User: How can a nanobody grip a mostly helical surface where greasy and aromatic side chains lie beside charged ones? The target is an LprI-like N-terminal domain-containing protein from Sphingobium.

Target sequence: MPVSAYAASCDAPRNGFDNVYCFAKVYMDLDRQLNENYVALMKLLNPAQKQVLRDGQRGWIAARDKQCYRSEGNSNAVNIDCALSTTRGRIQFLSDRLAECRGTGCNLSKLGRVGDS

Starting nanobody: QVQLVESGGGSVQAGGSLRLSCAASGQIGKIEYMGWFRQAPGKEREGVAALVPVFRFKYYADSVKGRFTVSLDNAKNTVYLQMNSLKPEDTALYYCAALIRLRSSSGPEPDGVYWGQGTQVTVSA

Predicted structure:
Amino acid sequence: MPVSAYAASCDAPRNGFDNVYCFAKVYMDLDRQLNENYVALMKLLNPAQKQVLRDGQRGWIAARDKQCYRSEGNSNAVNIDCALSTTRGRIQFLSDRLAECRGTGCNLSKLGRVGDS
Amino acid sequence: QVQLVESGGGSVQAGGSLRLSCAASGQIGKIEYMGWFRQAPGKEREGVAALVPVFRFKYYADSVKGRFTVSLDNAKNTVYLQMNSLKPEDTALYYCAALIRLRSSSGPEPDGVYWGQGTQVTVSA
Repeated sequence: MPVSAYAASCDAPRNGFDNVYCFAKVYMDLDRQLNENYVALMKLLNPAQKQVLRDGQRGWIAARDKQCYRSEGNSNAVNIDCALSTTRGRIQFLSDRLAECRGTGCNLSKLGRVGDS
Repeated sequence: QVQLVESGGGSVQAGGSLRLSCAASGQIGKIEYMGWFRQAPGKEREGVAALVPVFRFKYYADSVKGRFTVSLDNAKNTVYLQMNSLKPEDTALYYCAALIRLRSSSGPEPDGVYWGQGTQVTVSA
């Protein structure tokens, strides 16, 4: 049974139910990109630096969960914009660290950051 | 590779309850989305309930809110649909579908959408 028959289009979701699928699909792609950048960066680091990055990444996950999963009101809805925006920011953060390590040298002062900057 | 198998369907009288299961097998890394769908004869397939595990997000069609509950057992890679206060209009073939990230896939084998074969639910007046 094709995905297109199940969901009309994620460019213009037709109802709230399809929007949940589309959110999950977008997040899955972002999470894949996040993990790819993380793995690529890890390969360029020595053991002490790997520990710094791992701790930073764990801290970032906890901060995102605290910020986004509590969502507004009395429903258990997640703040979708928060989840997507923070994840995109972290993808870029890791990409910047990766480019530094491949270029002028890893920026160790930023490697362990939890925030998006 | 990945297979989804629904179970727990059957016949009940109106007002009864059933619990459907959707068990995922294979090299499951993570279930990113699970949706329950149903299709009655001569009708379009409709979404019933959805779950996005990473965000603990659940969504229900208006026709089933308050009567149906979706849940996930991560240890068993199994999603459940608890159906209470069943009505004749709930009679349908129930399917699960999932977005699954594969455990062994460091290569090109796709994360993707998988569908079960369906399980019949019949509610008599």

Expert: It has to cover nonpolar patches without leaving nearby charges poorly paired. All structures and binding outcomes here come from computation, not experiment. Numbering runs sequentially along each chain, without an antibody scheme.

User: What do the binder substitutions p.Phe57Leu and p.Tyr59Glu do?

Expert: In CDR2, Phe57 touches target Val20 and Val78, and Tyr59 touches target Gly16, Phe17 and Val20. Predicted affinity rises. Glu59 keeps those partners, while Leu57 adds target Phe23, Asn76 and Ile80, perhaps fitting better than a rigid ring. This variant becomes the working design.

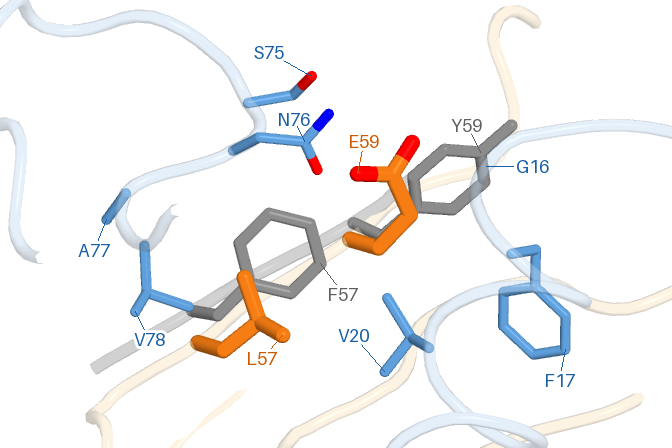
p.Phe57Leu and p.Tyr59Glu near target Phe17, Val20 and Val78, with old side chains gray, new ones orange and target residues blue. In every panel, a dashed line is a polar contact in that particular model; the text counts only contacts that most of the models share.

User: What about p.Ala50Ile with p.Val113Glu?

Expert: Ala50 in CDR2 touches target Phe17, and Val113 in CDR3 touches target Val3 and Tyr21. The variant is predicted to bind more tightly, and both substitutions stay. Ile50 extends to target Val20 and Tyr21, while Glu113 hydrogen-bonds to Tyr21 and forms a salt bridge with target Lys25. Fuller packing and charge pairing could each contribute.

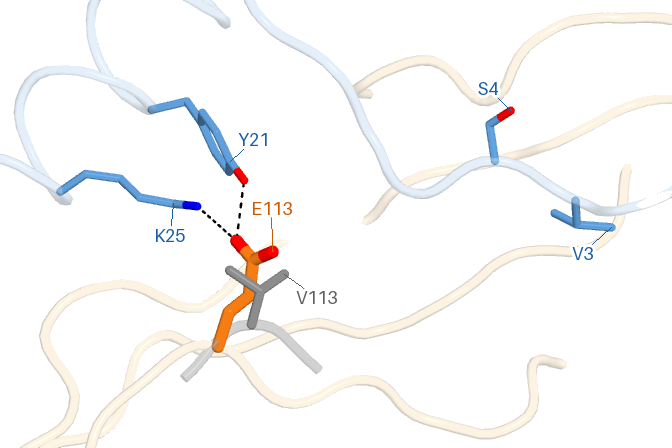
p.Val113Glu beside target Tyr21 and Lys25.

User: And p.Lys30Asn, p.Phe55Val and p.Glu59Thr?

Expert: Lys30 in CDR1 pairs with target Asp31, and Glu59 covers target Gly16, Phe17 and Val20. Phe55 in CDR2 nestles among target Phe23, Tyr27, Arg64, Val78 and Ala83, its backbone hydrogen-bonding to target Tyr69. Predicted affinity falls sharply. Asn30 loses steady contact, Thr59 retains only Val20, and Val55 reaches just Phe23 and Tyr27, probably underfilling the pocket.

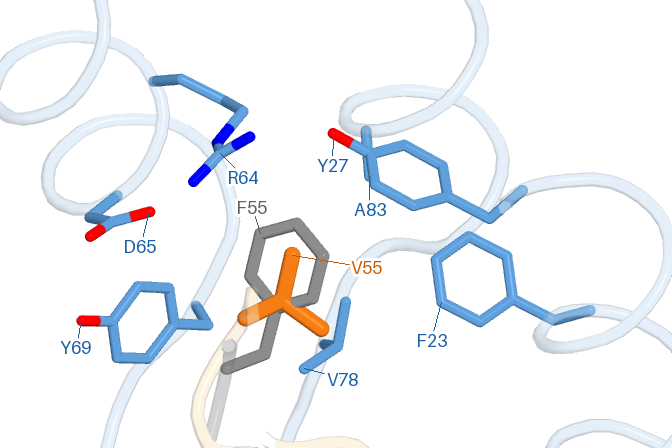
p.Phe55Val amid target Phe23, Tyr27, Tyr69 and Val78.

User: How does the working design respond to p.Phe55Thr, p.Leu57Pro and p.Leu99Arg?

Expert: Phe55 fills that pocket, Leu57 meets target Val20, Phe23 and Val78, and Leu99 in CDR3 rests on target Lys25 and Met28. These are predicted to weaken binding greatly. Thr55 and Arg99 find no steady partners, Pro57 keeps only Val20, and binder Glu113 loses its salt bridge. Lost nonpolar packing is a likely cause.

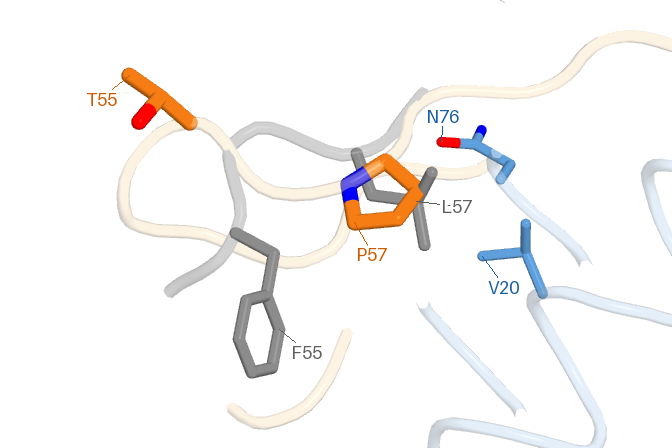
p.Phe55Thr and p.Leu57Pro near target Val20 and Asn76, with the old binder laid onto the new pose.

User: What happens with p.Tyr33Trp and p.Asp111Gln?

Expert: Tyr33 in CDR1 lies against target Tyr21 and Ala24, and Asp111 in CDR3 pairs with target Arg32. Predicted affinity decreases steeply. Trp33 keeps the same partners, while Gln111 trades the salt bridge for contact with target Met28. The larger ring may disturb neighbouring packing, but the contacts leave the cause unclear.

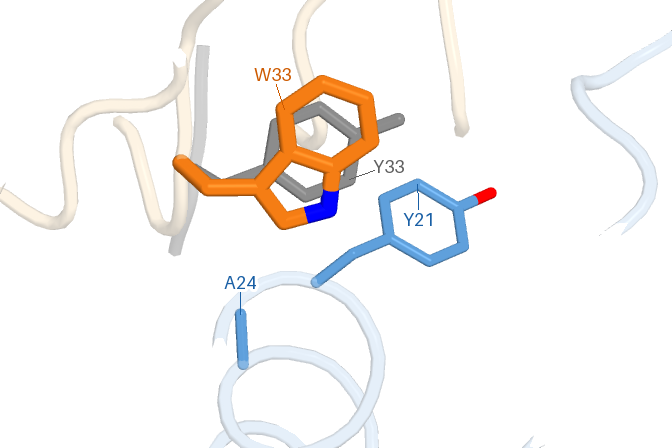
p.Tyr33Trp against target Tyr21 and Ala24.

User: How about p.Leu99Met with p.Arg101Glu?

Expert: Leu99 touches target Lys25 and Met28, while Arg101 in CDR3 touches target Met28 and Arg32 and pairs with target Asp31. This is predicted to impair binding. Met99 preserves its contacts, but Glu101 puts negative charge near Asp31, suggesting repulsion. Binder Glu113 also loses its salt bridge.

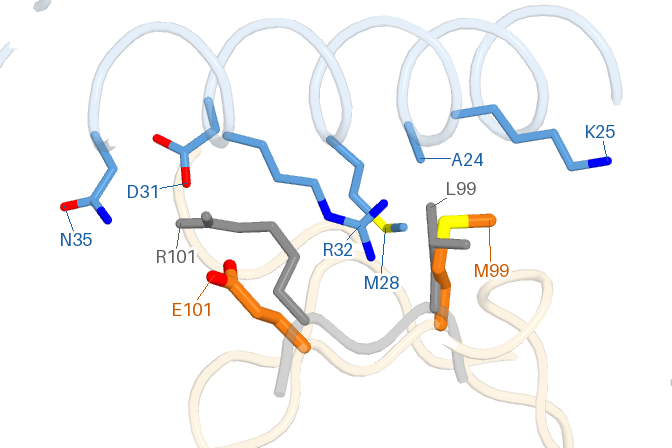
p.Arg101Glu and p.Leu99Met near target Lys25, Met28, Asp31 and Arg32.

User: And p.Glu32Tyr, p.Glu59Val and p.Asp111Gly?

Expert: Glu32 in CDR1 touches target Met28 and sits near the like-charged target Asp31. Glu59 covers target Gly16, Phe17 and Val20, and Asp111 pairs with target Arg32. Predicted affinity increases, and all three join the working design. Tyr32 lies against target Tyr27, Met28 and Asp31, hydrogen-bonding to the last. Val59 keeps only Val20 and Gly111 has no steady contact, so replacing repulsion with a hydrogen bond plausibly outweighs those losses.

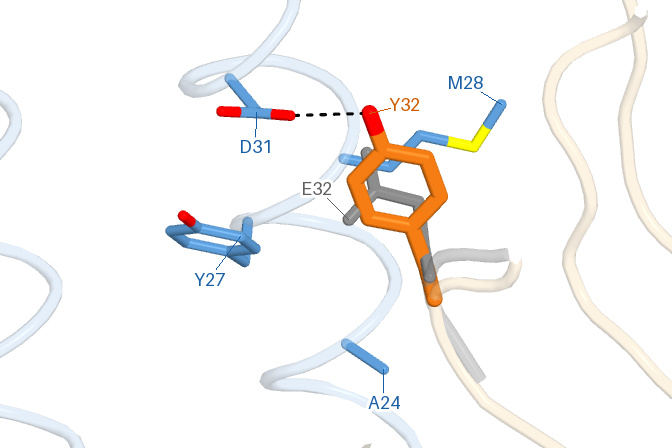
p.Glu32Tyr beside target Tyr27, Met28 and Asp31.

User: What do p.Phe55Tyr and p.Arg101Tyr do?

Expert: Phe55 occupies its pocket, and Arg101 now touches target Arg32 and hydrogen-bonds to the backbone of target Met28. The variant is predicted to bind more weakly. Tyr55 loses target Tyr27, Arg64 and the backbone bond to Tyr69, perhaps because its hydroxyl fits poorly. Tyr101 merely touches Met28, which may also cost something.

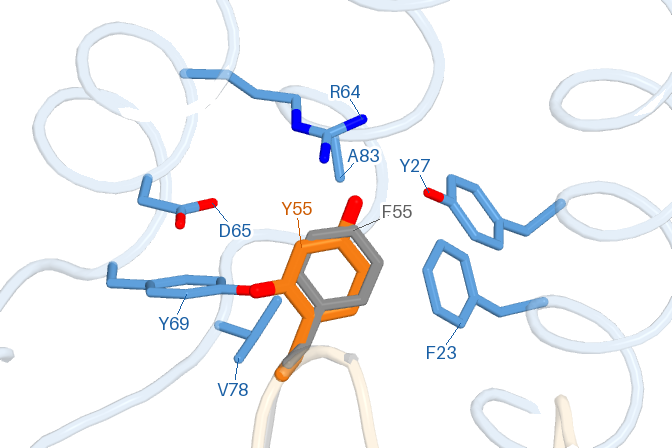
p.Phe55Tyr amid target Phe23, Tyr27, Tyr69 and Val78.

User: What about p.Tyr32Phe with p.Phe55Asp?

Expert: Tyr32 covers target Tyr27 and Met28 and bonds to target Asp31, while Phe55 sits in its pocket. Predicted affinity falls a long way. Phe32 keeps the packing without the hydrogen bond. Asp55 bonds to target Tyr69 but packs only against target Val78, and a carboxylate probably suits this largely nonpolar hollow badly.

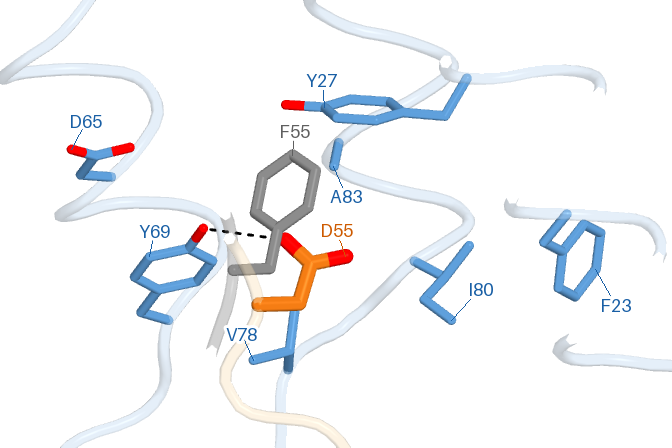
p.Phe55Asp near target Phe23, Tyr69 and Val78.

User: And p.Tyr32Leu with p.Glu113Phe?

Expert: Tyr32 spans target Tyr27, Met28 and Asp31, and Glu113 bonds with target Tyr21 and Lys25. The pair is predicted to impair binding severely. Leu32 touches only Met28 and Phe113 only Tyr21. The pose shifts, and binder framework residue Phe37 leaves target Phe17 and Tyr21, suggesting that the lost polar bonds help position the nanobody.

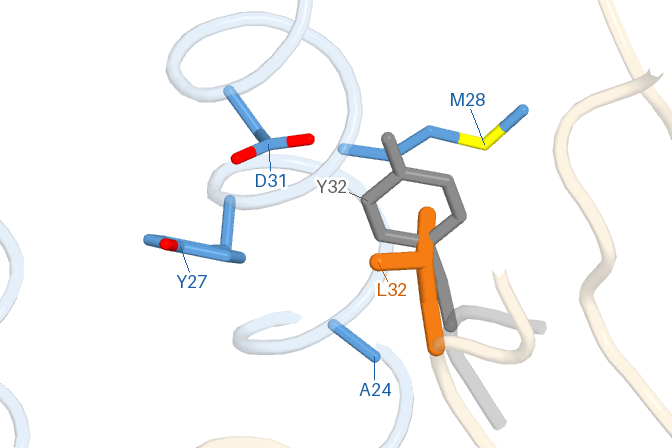
p.Tyr32Leu near target Tyr27, Met28 and Asp31.

User: How do p.Tyr32Pro, p.Tyr33Arg and p.Phe55Val fare?

Expert: Tyr32 meets target Tyr27, Met28 and Asp31, Tyr33 meets target Tyr21 and Ala24, and Phe55 fills its pocket. Predicted affinity decreases greatly. Arg33 keeps its partners and bonds to the Tyr21 backbone, but Pro32 retains only Met28, Val55 loses much of the pocket, and binder Glu113 loses its salt bridge. Removing so much aromatic surface probably outweighs the new bond.

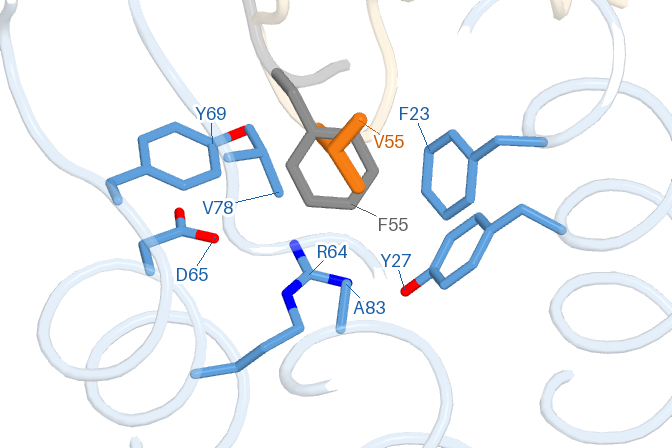
p.Phe55Val with target Phe23, Tyr27 and Tyr69.

User: What about p.Tyr32Ile, p.Leu57Thr and p.Glu113Arg?

Expert: Tyr32 bonds to target Asp31, Leu57 touches target Val20 and Val78, and Glu113 engages target Tyr21 and Lys25. The variant is predicted to bind far more weakly, and the pose moves. Ile32 packs against target Ala24, Tyr27 and Met28 without reaching Asp31, and Thr57 touches only target Asn76. Arg113 still touches Tyr21, but its positive charge cannot pair with Lys25, a likely contributor.

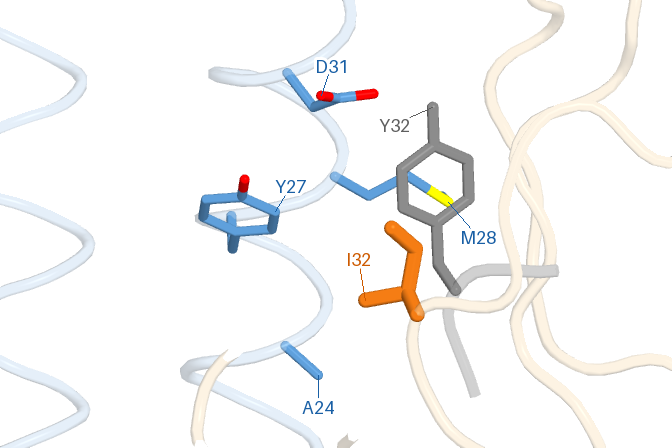
p.Tyr32Ile near target Ala24, Tyr27, Met28 and Asp31.

User: And p.Tyr32Leu with p.Leu57Ile?

Expert: Tyr32 contacts target Tyr27, Met28 and Asp31, and Leu57 contacts target Val20 and Val78. Predicted affinity falls. Ile57 keeps both valines and Leu32 keeps Tyr27 and Met28, but the Asp31 hydrogen bond disappears, as does the bond from binder Phe55 to target Tyr69. Either loss could matter.

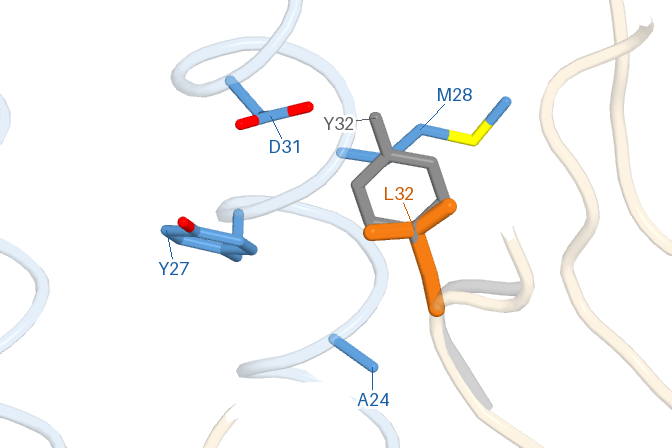
p.Tyr32Leu beside target Tyr27, Met28 and Asp31.

User: What happens with p.Ile50Tyr, p.Leu57Phe and p.Arg101Tyr?

Expert: Ile50 touches target Phe17, Val20 and Tyr21, Leu57 touches target Val20 and Val78, and Arg101 bonds to the target Met28 backbone. These are predicted to weaken binding substantially. Tyr50 adds hydrogen bonds to the Phe17 and Tyr21 backbones, yet Phe57 loses Val20, Tyr101 loses its bond, and binder Phe55 loses its bond to target Tyr69. The added rings may crowd CDR2.

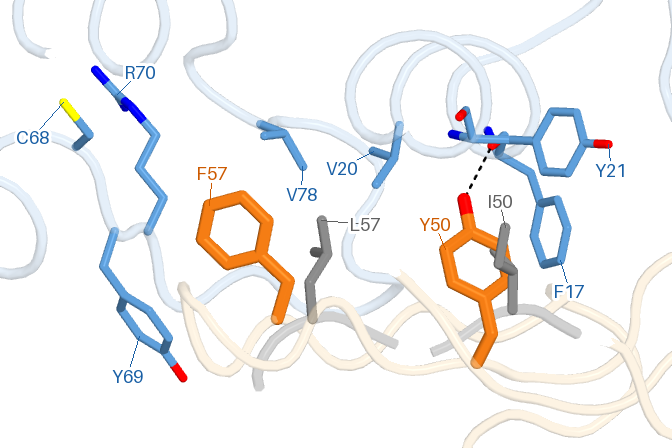
p.Ile50Tyr and p.Leu57Phe near target Phe17, Val20, Tyr21 and Val78.

User: How about p.Leu99Trp with p.Glu113Asp?

Expert: Leu99 rests on target Ala24, Lys25 and Met28, beside Glu113's partners, target Tyr21 and Lys25. Predicted affinity decreases sharply. Trp99 loses Ala24, while Asp113 keeps the salt bridge but gives up Tyr21. Tryptophan may be too bulky here, and aspartate too short to serve both partners.

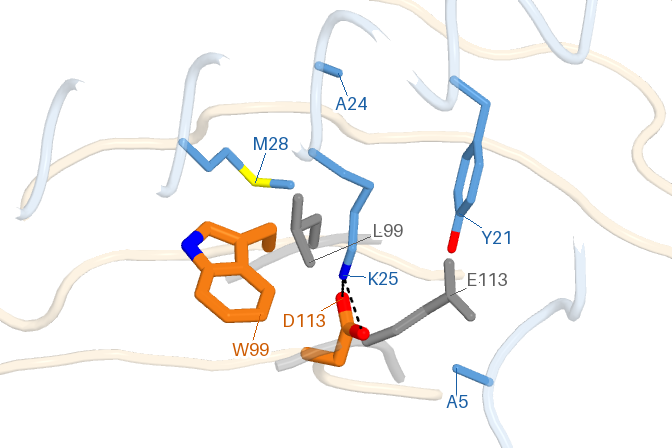
p.Leu99Trp and p.Glu113Asp near target Tyr21, Ala24, Lys25 and Met28.

User: And p.Lys30His, p.Ile50Met and p.Leu99Ser?

Expert: Lys30 pairs with target Asp31, Ile50 covers target Phe17, Val20 and Tyr21, and Leu99 covers target Ala24, Lys25 and Met28. The variant is predicted to bind much more weakly. Met50 keeps its partners, but His30 exchanges the salt bridge for a hydrogen bond to target Tyr27, and Ser99 only grazes Met28. Lost charge pairing and packing are the likely costs.

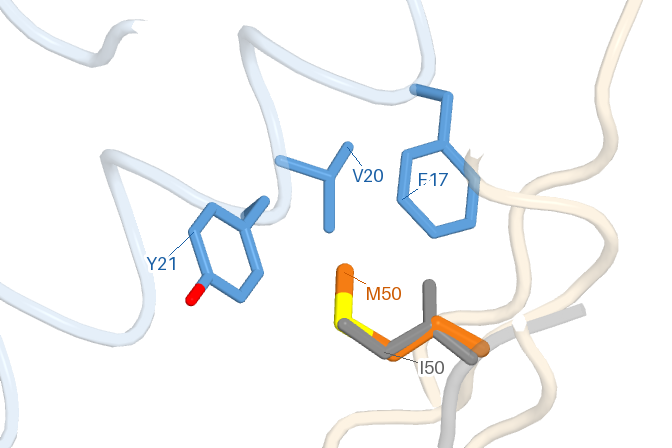
p.Ile50Met against target Phe17, Val20 and Tyr21.

User: Which design is best overall?

Expert: The working design carrying p.Glu32Tyr, p.Ala50Ile, p.Phe57Leu, p.Tyr59Val, p.Asp111Gly and p.Val113Glu is predicted to bind far more tightly than the start, with a confidently modelled interface.

Final sequence: QVQLVESGGGSVQAGGSLRLSCAASGQIGKIYYMGWFRQAPGKEREGVAILVPVFRLKVYADSVKGRFTVSLDNAKNTVYLQMNSLKPEDTALYYCAALIRLRSSSGPEPGGEYWGQGTQVTVSA

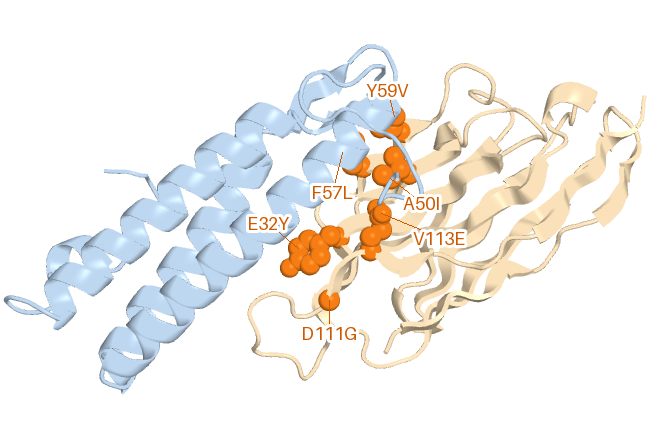
The final complex, with the target pale blue, the binder pale orange and side chains that differ from the start as orange spheres.

User: What does this target want from a binder?

Expert: The predictions favor a nonpolar core with well-placed polar partners, though substitutions always come in groups, so individual roles are inferred. Binder Phe55 fills the pocket around target Phe23, Tyr27 and Val78. Medium aliphatic side chains suit binder positions 50, 57 and 99, with Ile50 and Leu57 meeting target Val20 and Leu99 meeting target Met28. Binder Tyr33 covers target Tyr21 and Ala24.

Around this core, they favor binder Tyr32 and Lys30 facing target Asp31, binder Arg101 reaching the target Met28 backbone, and binder Glu113 linking target Tyr21 and Lys25. Binder positions 59 and 111 appear less demanding.

They argue against small or polar replacements at binder positions 55 and 99, larger rings at 33, 50 and 99, acidic side chains near target Asp31, and positive charge facing target Lys25.